Editing a minibinder against a Capnocytophaga RelE-family toxin

The starting design is a highly acidic minibinder of 83 residues, and the modelling cannot place it reliably on its target, the RelE-family toxin of a Capnocytophaga toxin-antitoxin system. All structures and binding effects here are computed, not measured.

Target sequence: MPTKKKIDWTHTAKIEFNEEIIYWIDEKENYAYAERIINETEKALSFIAENPYSCTPTDYENIRKVFVLNRYTIFFKINQEDIRILYFFNKDDNPKKIKLY

Starting design: MEEFDFEEEDFDDEEDEEDEEEILEEEGGGGGYNGEFQDVFDPLKEFLRKLRSGEGPEDVVEEFIKFLRQYQEQDEEEREEED

Computed backbone of the complex, before any changes:
Amino acid sequence: MPTKKKIDWTHTAKIEFNEEIIYWIDEKENYAYAERIINETEKALSFIAENPYSCTPTDYENIRKVFVLNRYTIFFKINQEDIRILYFFNKDDNPKKIKLY
Amino acid sequence: MEEFDFEEEDFDDEEDEEDEEEILEEEGGGGGYNGEFQDVFDPLKEFLRKLRSGEGPEDVVEEFIKFLRQYQEQDEEEREEED
């Protein structure tokens, strides 16, 4: 059993997550759903840290993805020493914003 | 349509929301991840509790957004200092 890897977030991924939470709180006023996003993201990060290779592969080497609430995709890269969260993508958003590599 | 045809069956997963109330015990994930964003999730949950209590939702929302933006700015400064 490998030791859990440390998770590091890109600045882009932090912004994308924060903006989604702000959107649901400010524009949609759906605080319960915002809380669900936070809780499910935390669970997904725990799963990623413990089982990174069980997550869905992408076409790019060492980059995997996890779905949150059937609406968001967390893209992350598996490195030797850590895991880096690349994007927190909303599937209703423009996929051209994602640059994997 | 060759893109994706799995959307119908996943729609019934909304009933899993009731099962998530059991998962919301928060202690069940005791071996959670260790990472940069851990410090943000606890305050986010606290702000959401304030919103549910009806404690001036506009003021609480502004505090919430300000907290998230300050966290982003703090993270940028830390990365620049280390480099």

Each round edits the current lead, the best design so far, which at first is the starting design.

Round 1. With L51A in helix 1 and D75G in helix 2, predicted binding is about the same. Binder Ala51 rests on target Tyr31, and Gly75 just grazes target His11. Such small residues offer little surface to bury, though the start has no reliable contacts for comparison. Neither edit is kept.

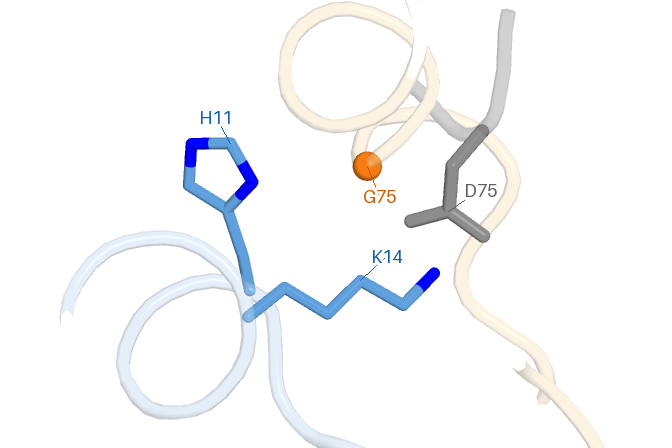
D75G near target His11 and Lys14, with the old side chain in gray, the new residue in orange and target residues in blue. Here and below, any dashes link polar atoms that lie close in one sampled model; a bond that most other predictions lack is treated as absent in the text.

Round 2. The loop edits M1N and N34L leave predicted binding essentially unchanged. Binder Asn1 finds no lasting partner, while Leu34 lies against target Glu42 and Leu45. Leucine is a reasonable match for another leucine, but the contact brings no evident advantage, and the starting design remains the current lead.

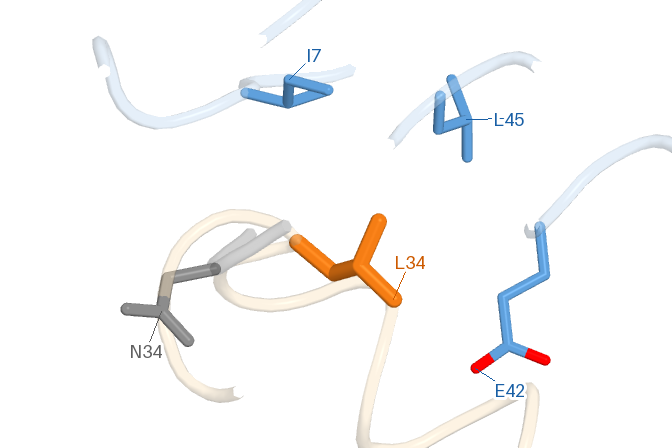
N34L with target Ile7, Glu42 and Leu45.

Round 3. E20K and Y33A, both in the binder's long loop, make no appreciable difference to predicted binding. One reverses a charge and the other removes an aromatic ring. The variant's placement is as uncertain as the start's, so there are no contacts to interpret. Both edits are dropped.

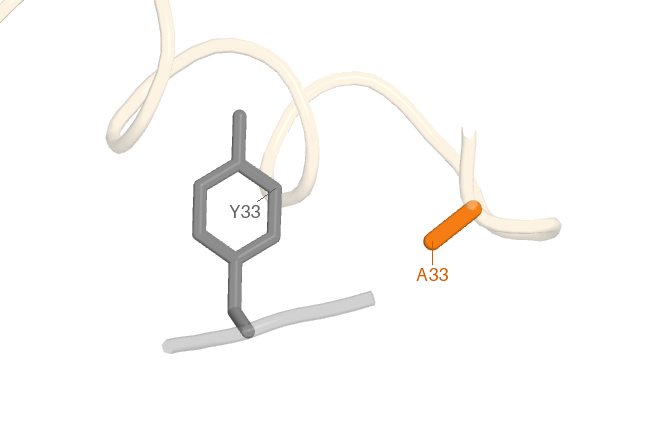
Y33A, with the old binder laid onto the new pose and no target residue close enough to draw.

Round 4. Carrying F37M in helix 1 and V61R in helix 2, the design is predicted to bind more tightly. It now has a defined position: binder Met37 sits against target Trp9, Lys14 and Phe17, while Arg61 lies on target Ile25 and forms a salt bridge with Glu29. Flexible methionine may adapt well to the aromatic patch, and arginine supplies reach and charge that valine lacks. Either could be responsible, and both enter the current lead.

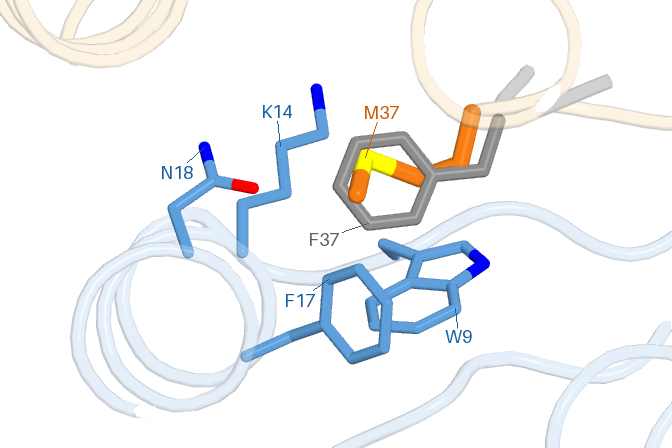
F37M among target Trp9, Lys14, Phe17 and Asn18.

Round 5. L48I and L51M, both in helix 1, are predicted to leave binding much as it is. Binder Leu48 touches target Ile25, Tyr31, Ala34 and Glu35, whereas Ile48 retains only Ala34 and Glu35. Met51 meets target Tyr31 as leucine does. As the pose shifts, helix 1 gains packing on target Phe17, Ile21 and Ile25, but binder Phe41 leaves target Ile38 and binder Leu68 leaves target Ile21. These hydrophobic trades may cancel out, and the edits are set aside.

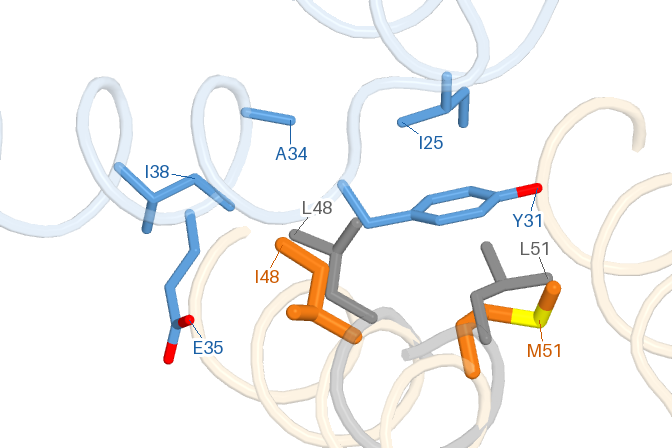
L48I and L51M with target Ile25, Tyr31, Ala34, Glu35 and Ile38.

Round 6. Y71Q and Q72V in helix 2 give a design predicted to bind more tightly. Binder position 71 exchanges packing on target Lys14 for a glancing touch on Asn18. Val72 keeps glutamine's contact with target Asn18 and adds Ile15 and Glu19, plausibly because a compact nonpolar group suits Ile15. The binder also resettles: its Arg61 hydrogen-bonds to the backbone of target Asp26, its Arg69 forms a salt bridge with that aspartate, and its Ile65 moves from target Ile22 to Ile25. Binder Glu36 loses contacts with target Trp9 and Lys14. Both edits carry forward, their separate effects unknown.

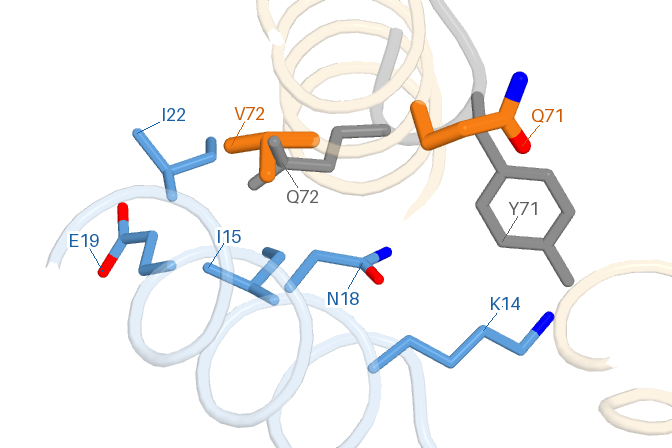
Q72V and Y71Q beside target Lys14, Ile15, Asn18, Glu19 and Ile22.

Round 7. After Y33V and E76L, predicted binding holds steady. In the binder's loop, Tyr33 lies on target Ile7 and Leu45, contacts that valine does not maintain. In helix 2, Leu76 stays on target Ile15 and removes a negative charge near target Glu19. That relief may offset the lost packing, which includes binder Val72 on target Ile15. The current lead stands.

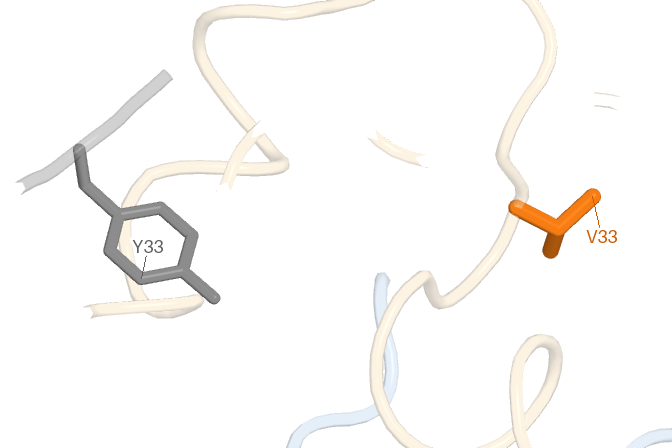
Y33V, with the old binder superimposed on the new pose and no target residue within drawing range.

Round 8. With L44V in helix 1 and V72L in helix 2, the design is predicted to bind more weakly. Binder Leu44 spans target Phe17 and Ile38, but the shorter valine reaches only Ile38. Leu72 trades target Glu19 for Lys14, and the shifted binder loses the bonds from its Arg61 and Arg69 to target Asp26. Too little bulk at 44, too much at 72, or both could explain this. Neither edit stays.

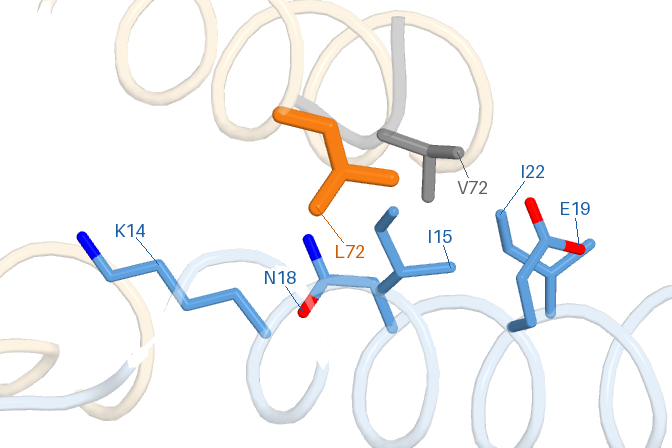
V72L with target Lys14, Ile15, Asn18, Glu19 and Ile22.

Round 9. I65Y and E78Y, both in helix 2, weaken predicted binding. Binder Tyr65 keeps isoleucine's contacts with target Ile25 and Asp26 and adds Ile22, while Tyr78 loses glutamate's contact with target His11. Farther off, binder Tyr33 gains packing on target Trp9, Lys14 and Phe17, and binder Glu36 loses its salt bridge to Lys14. The large ring at 65 may push the binder into a poorer position despite the added packing, though the loss at 78 could also matter. The pair is discarded.

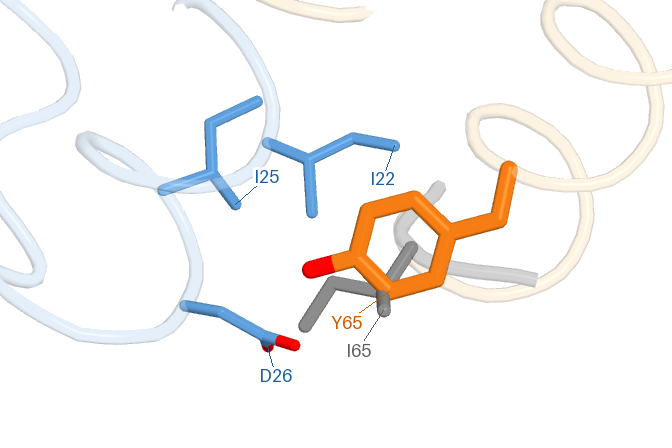
I65Y against target Ile22, Ile25 and Asp26.

Round 10. The variant with E21D and R69F is predicted to bind more weakly. Binder loop position 21 has no stable contact in either form. In helix 2, Phe69 still leans on target Ile22 but cannot replace arginine's salt bridge with target Asp26, the likeliest cost. The salt bridge from binder Glu36 to target Lys14 also disappears as the pose moves. The current lead is unchanged.

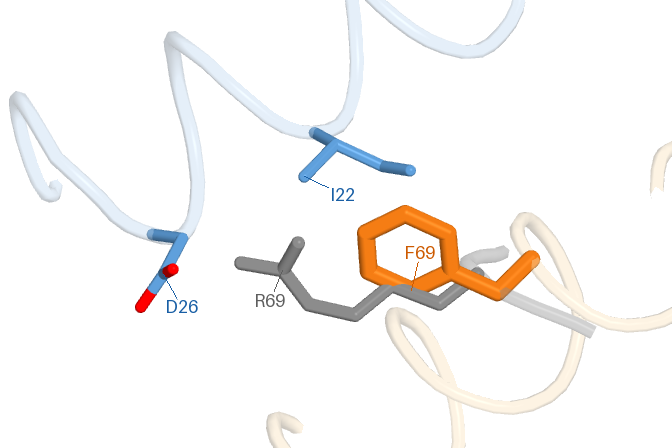
R69F beside target Ile22 and Asp26.

Round 11. D42Q and L48I in helix 1 yield a design predicted to bind more tightly. Binder position 42 holds no steady contact before or after, and position 48 moves from target Ala34 to Ile38 while keeping Glu35. Ile38 offers a larger hydrophobic partner, and removing a negative charge may help near an acidic target helix. Since L48I brings no gain alongside L51M in round 5, isoleucine alone cannot be credited. Both edits join the current lead.

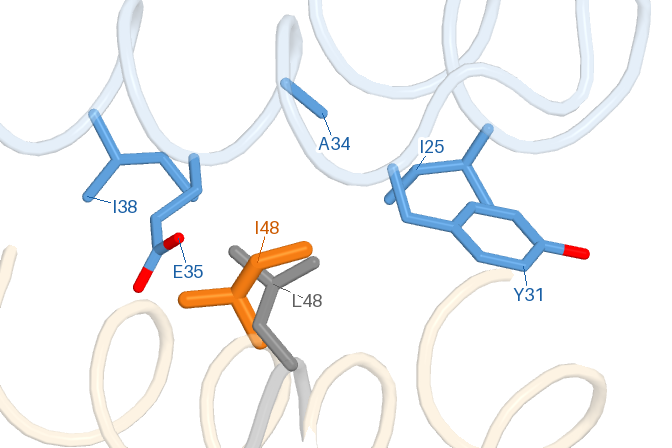
L48I with target Ile25, Tyr31, Ala34, Glu35 and Ile38.

Round 12. With F11V and I65R, the design is predicted to bind far more weakly. Binder loop position 11 shows no persistent contact in either model. In helix 2, Arg65 gains a salt bridge with target Asp26 but gives up isoleucine's packing on target Ile25. Binder Arg61 and Arg69 already engage that aspartate in the current lead, so more positive charge may crowd the site. Elsewhere, binder Tyr33 replaces Met37 on target Ile7 and Leu45. A contribution from F11V cannot be excluded, and both edits are dropped.

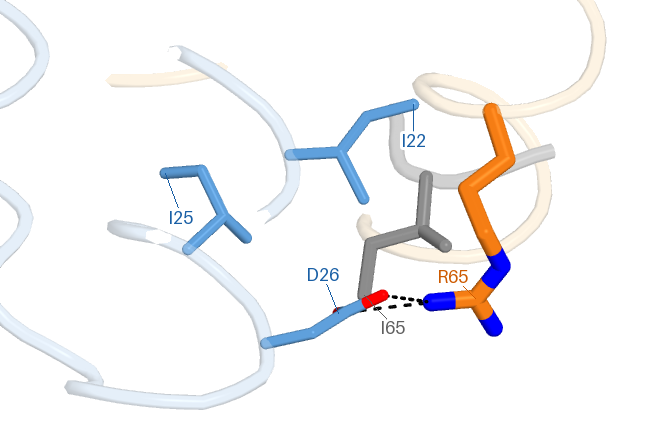
I65R near target Ile22, Ile25 and Asp26.

Round 13. G29T in the loop and D39E in helix 1 have no clear effect on predicted binding. Neither position engages the target consistently before or after, and D39E preserves the charge. Binder Val40 gains contact with target Phe17 as the pose adjusts, without evident benefit. The edits are not retained.

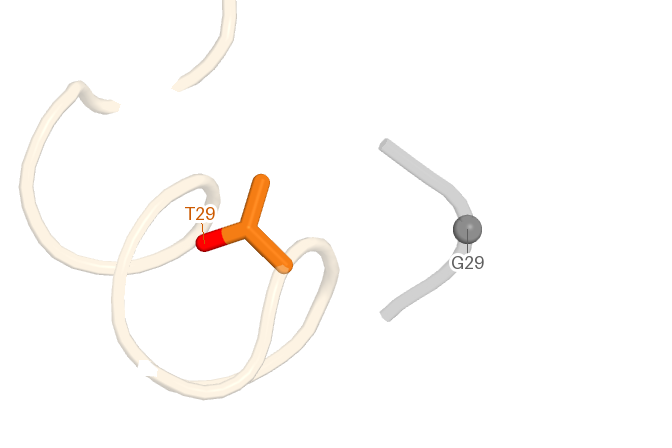
G29T, with the old binder overlaid on the new pose and no target residue near enough to show.

Round 14. The design with L24E and E78K is predicted to bind about as tightly as the current lead. Binder loop position 24 has no regular partner either way. In helix 2, Lys78 rests on target His11 as glutamate does, suggesting that this contact tolerates either charge on a long, flexible side chain. Neither edit carries forward.

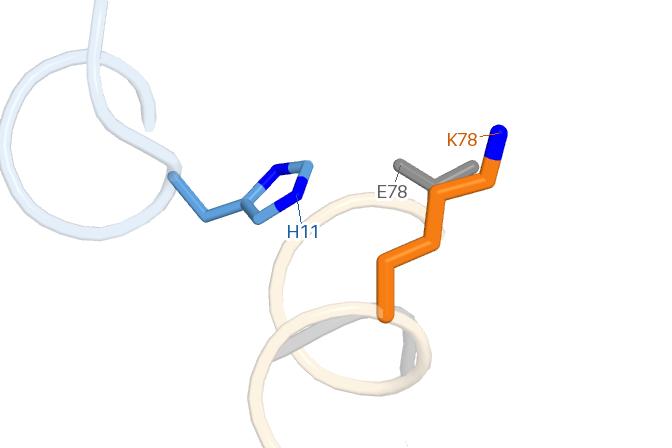
E78K next to target His11.

Round 15. E2P and D83Q, at opposite ends of the binder, tighten predicted binding. Neither the old nor the new residues make lasting contact with the target, although the pose shifts and binder Val72 regains target Ile15, lost in round 11. Reducing the binder's negative charge may help, but the contacts do not really explain the result. Both edits are kept.

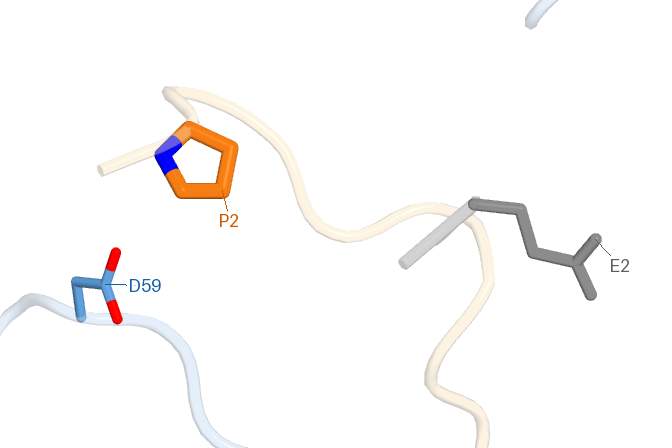
E2P with target Asp59, the old binder laid onto the new pose.

Round 16. Given Q71Y and V72M in helix 2, the design is predicted to bind far more weakly. Binder Tyr71 lies on target Lys14, whereas glutamine only brushes Asn18. Met72 keeps valine's contacts with target Ile15 and Glu19 and adds Asn18. The larger side chains may seat the helix less well, and the change reaches distant residues: as in round 12, binder Met37 moves to target Trp9, leaving target Ile7 and Leu45 to binder Tyr33. The edits are rejected.

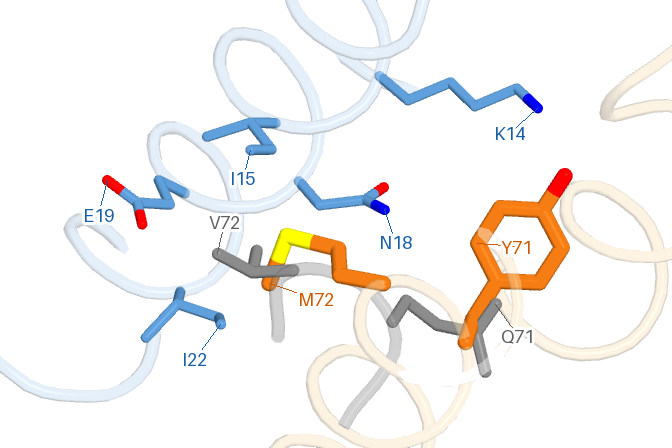
V72M and Q71Y with target Lys14, Ile15, Asn18, Glu19 and Ile22.

The best design overall comes from round 15 and carries E2P, F37M, D42Q, L48I, V61R, Y71Q, Q72V and D83Q. It is predicted to bind far more tightly than the start, with a confidently modelled interface.

Final design: MPEFDFEEEDFDDEEDEEDEEEILEEEGGGGGYNGEMQDVFQPLKEFIRKLRSGEGPEDVREEFIKFLRQQVEQDEEEREEEQ

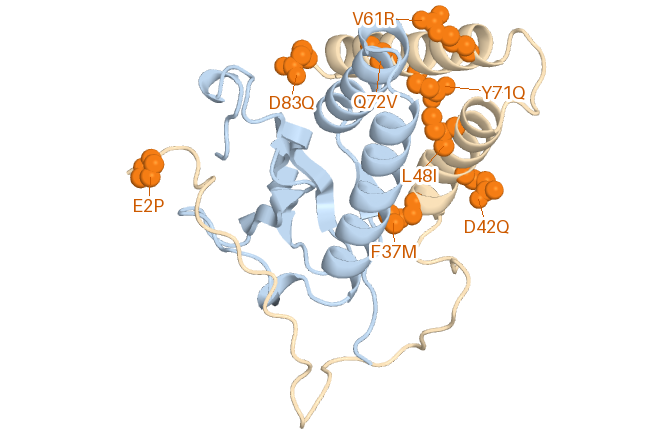
The whole final complex, with the target in pale blue, the binder in pale orange and side chains that differ from the start as orange spheres.

For this target, the predictions favor two helices with a hydrophobic face edged by complementary charges. On binder helix 1, Met37 covers target Ile7 and Leu45, while binder Val40, Phe41, Leu44 and Ile48 together cover target Trp9, Phe17 and Ile38, and binder Leu51 meets target Tyr31. Around them, binder Glu36, Lys45 and Arg52 form salt bridges with target Lys14, Glu42 and Glu35, respectively. In the loop, binder Phe11 lies on target Phe47 and Val66 in the final model.

On helix 2, the favored pattern is arginine at 61 and 69 for the acidic patch of target Asp26 and Glu29, with nonpolar Phe64, Ile65 and Leu68 over target Ile21, Ile22 and Ile25. A compact valine at binder position 72, paired with glutamine at 71, suits the surface around target Ile15. The helix's polar end hydrogen-bonds to target His11 and Thr12.

The predictions disfavor designs with tyrosine or arginine at binder position 65, phenylalanine at 69, or a larger hydrophobic residue at 72 combined with valine at 44 or tyrosine at 71. Because the edits come in pairs, each single-position preference is an inference. Overall, the models favor side chains that fit while preserving the surrounding packing and salt bridges over those that simply touch more of the target.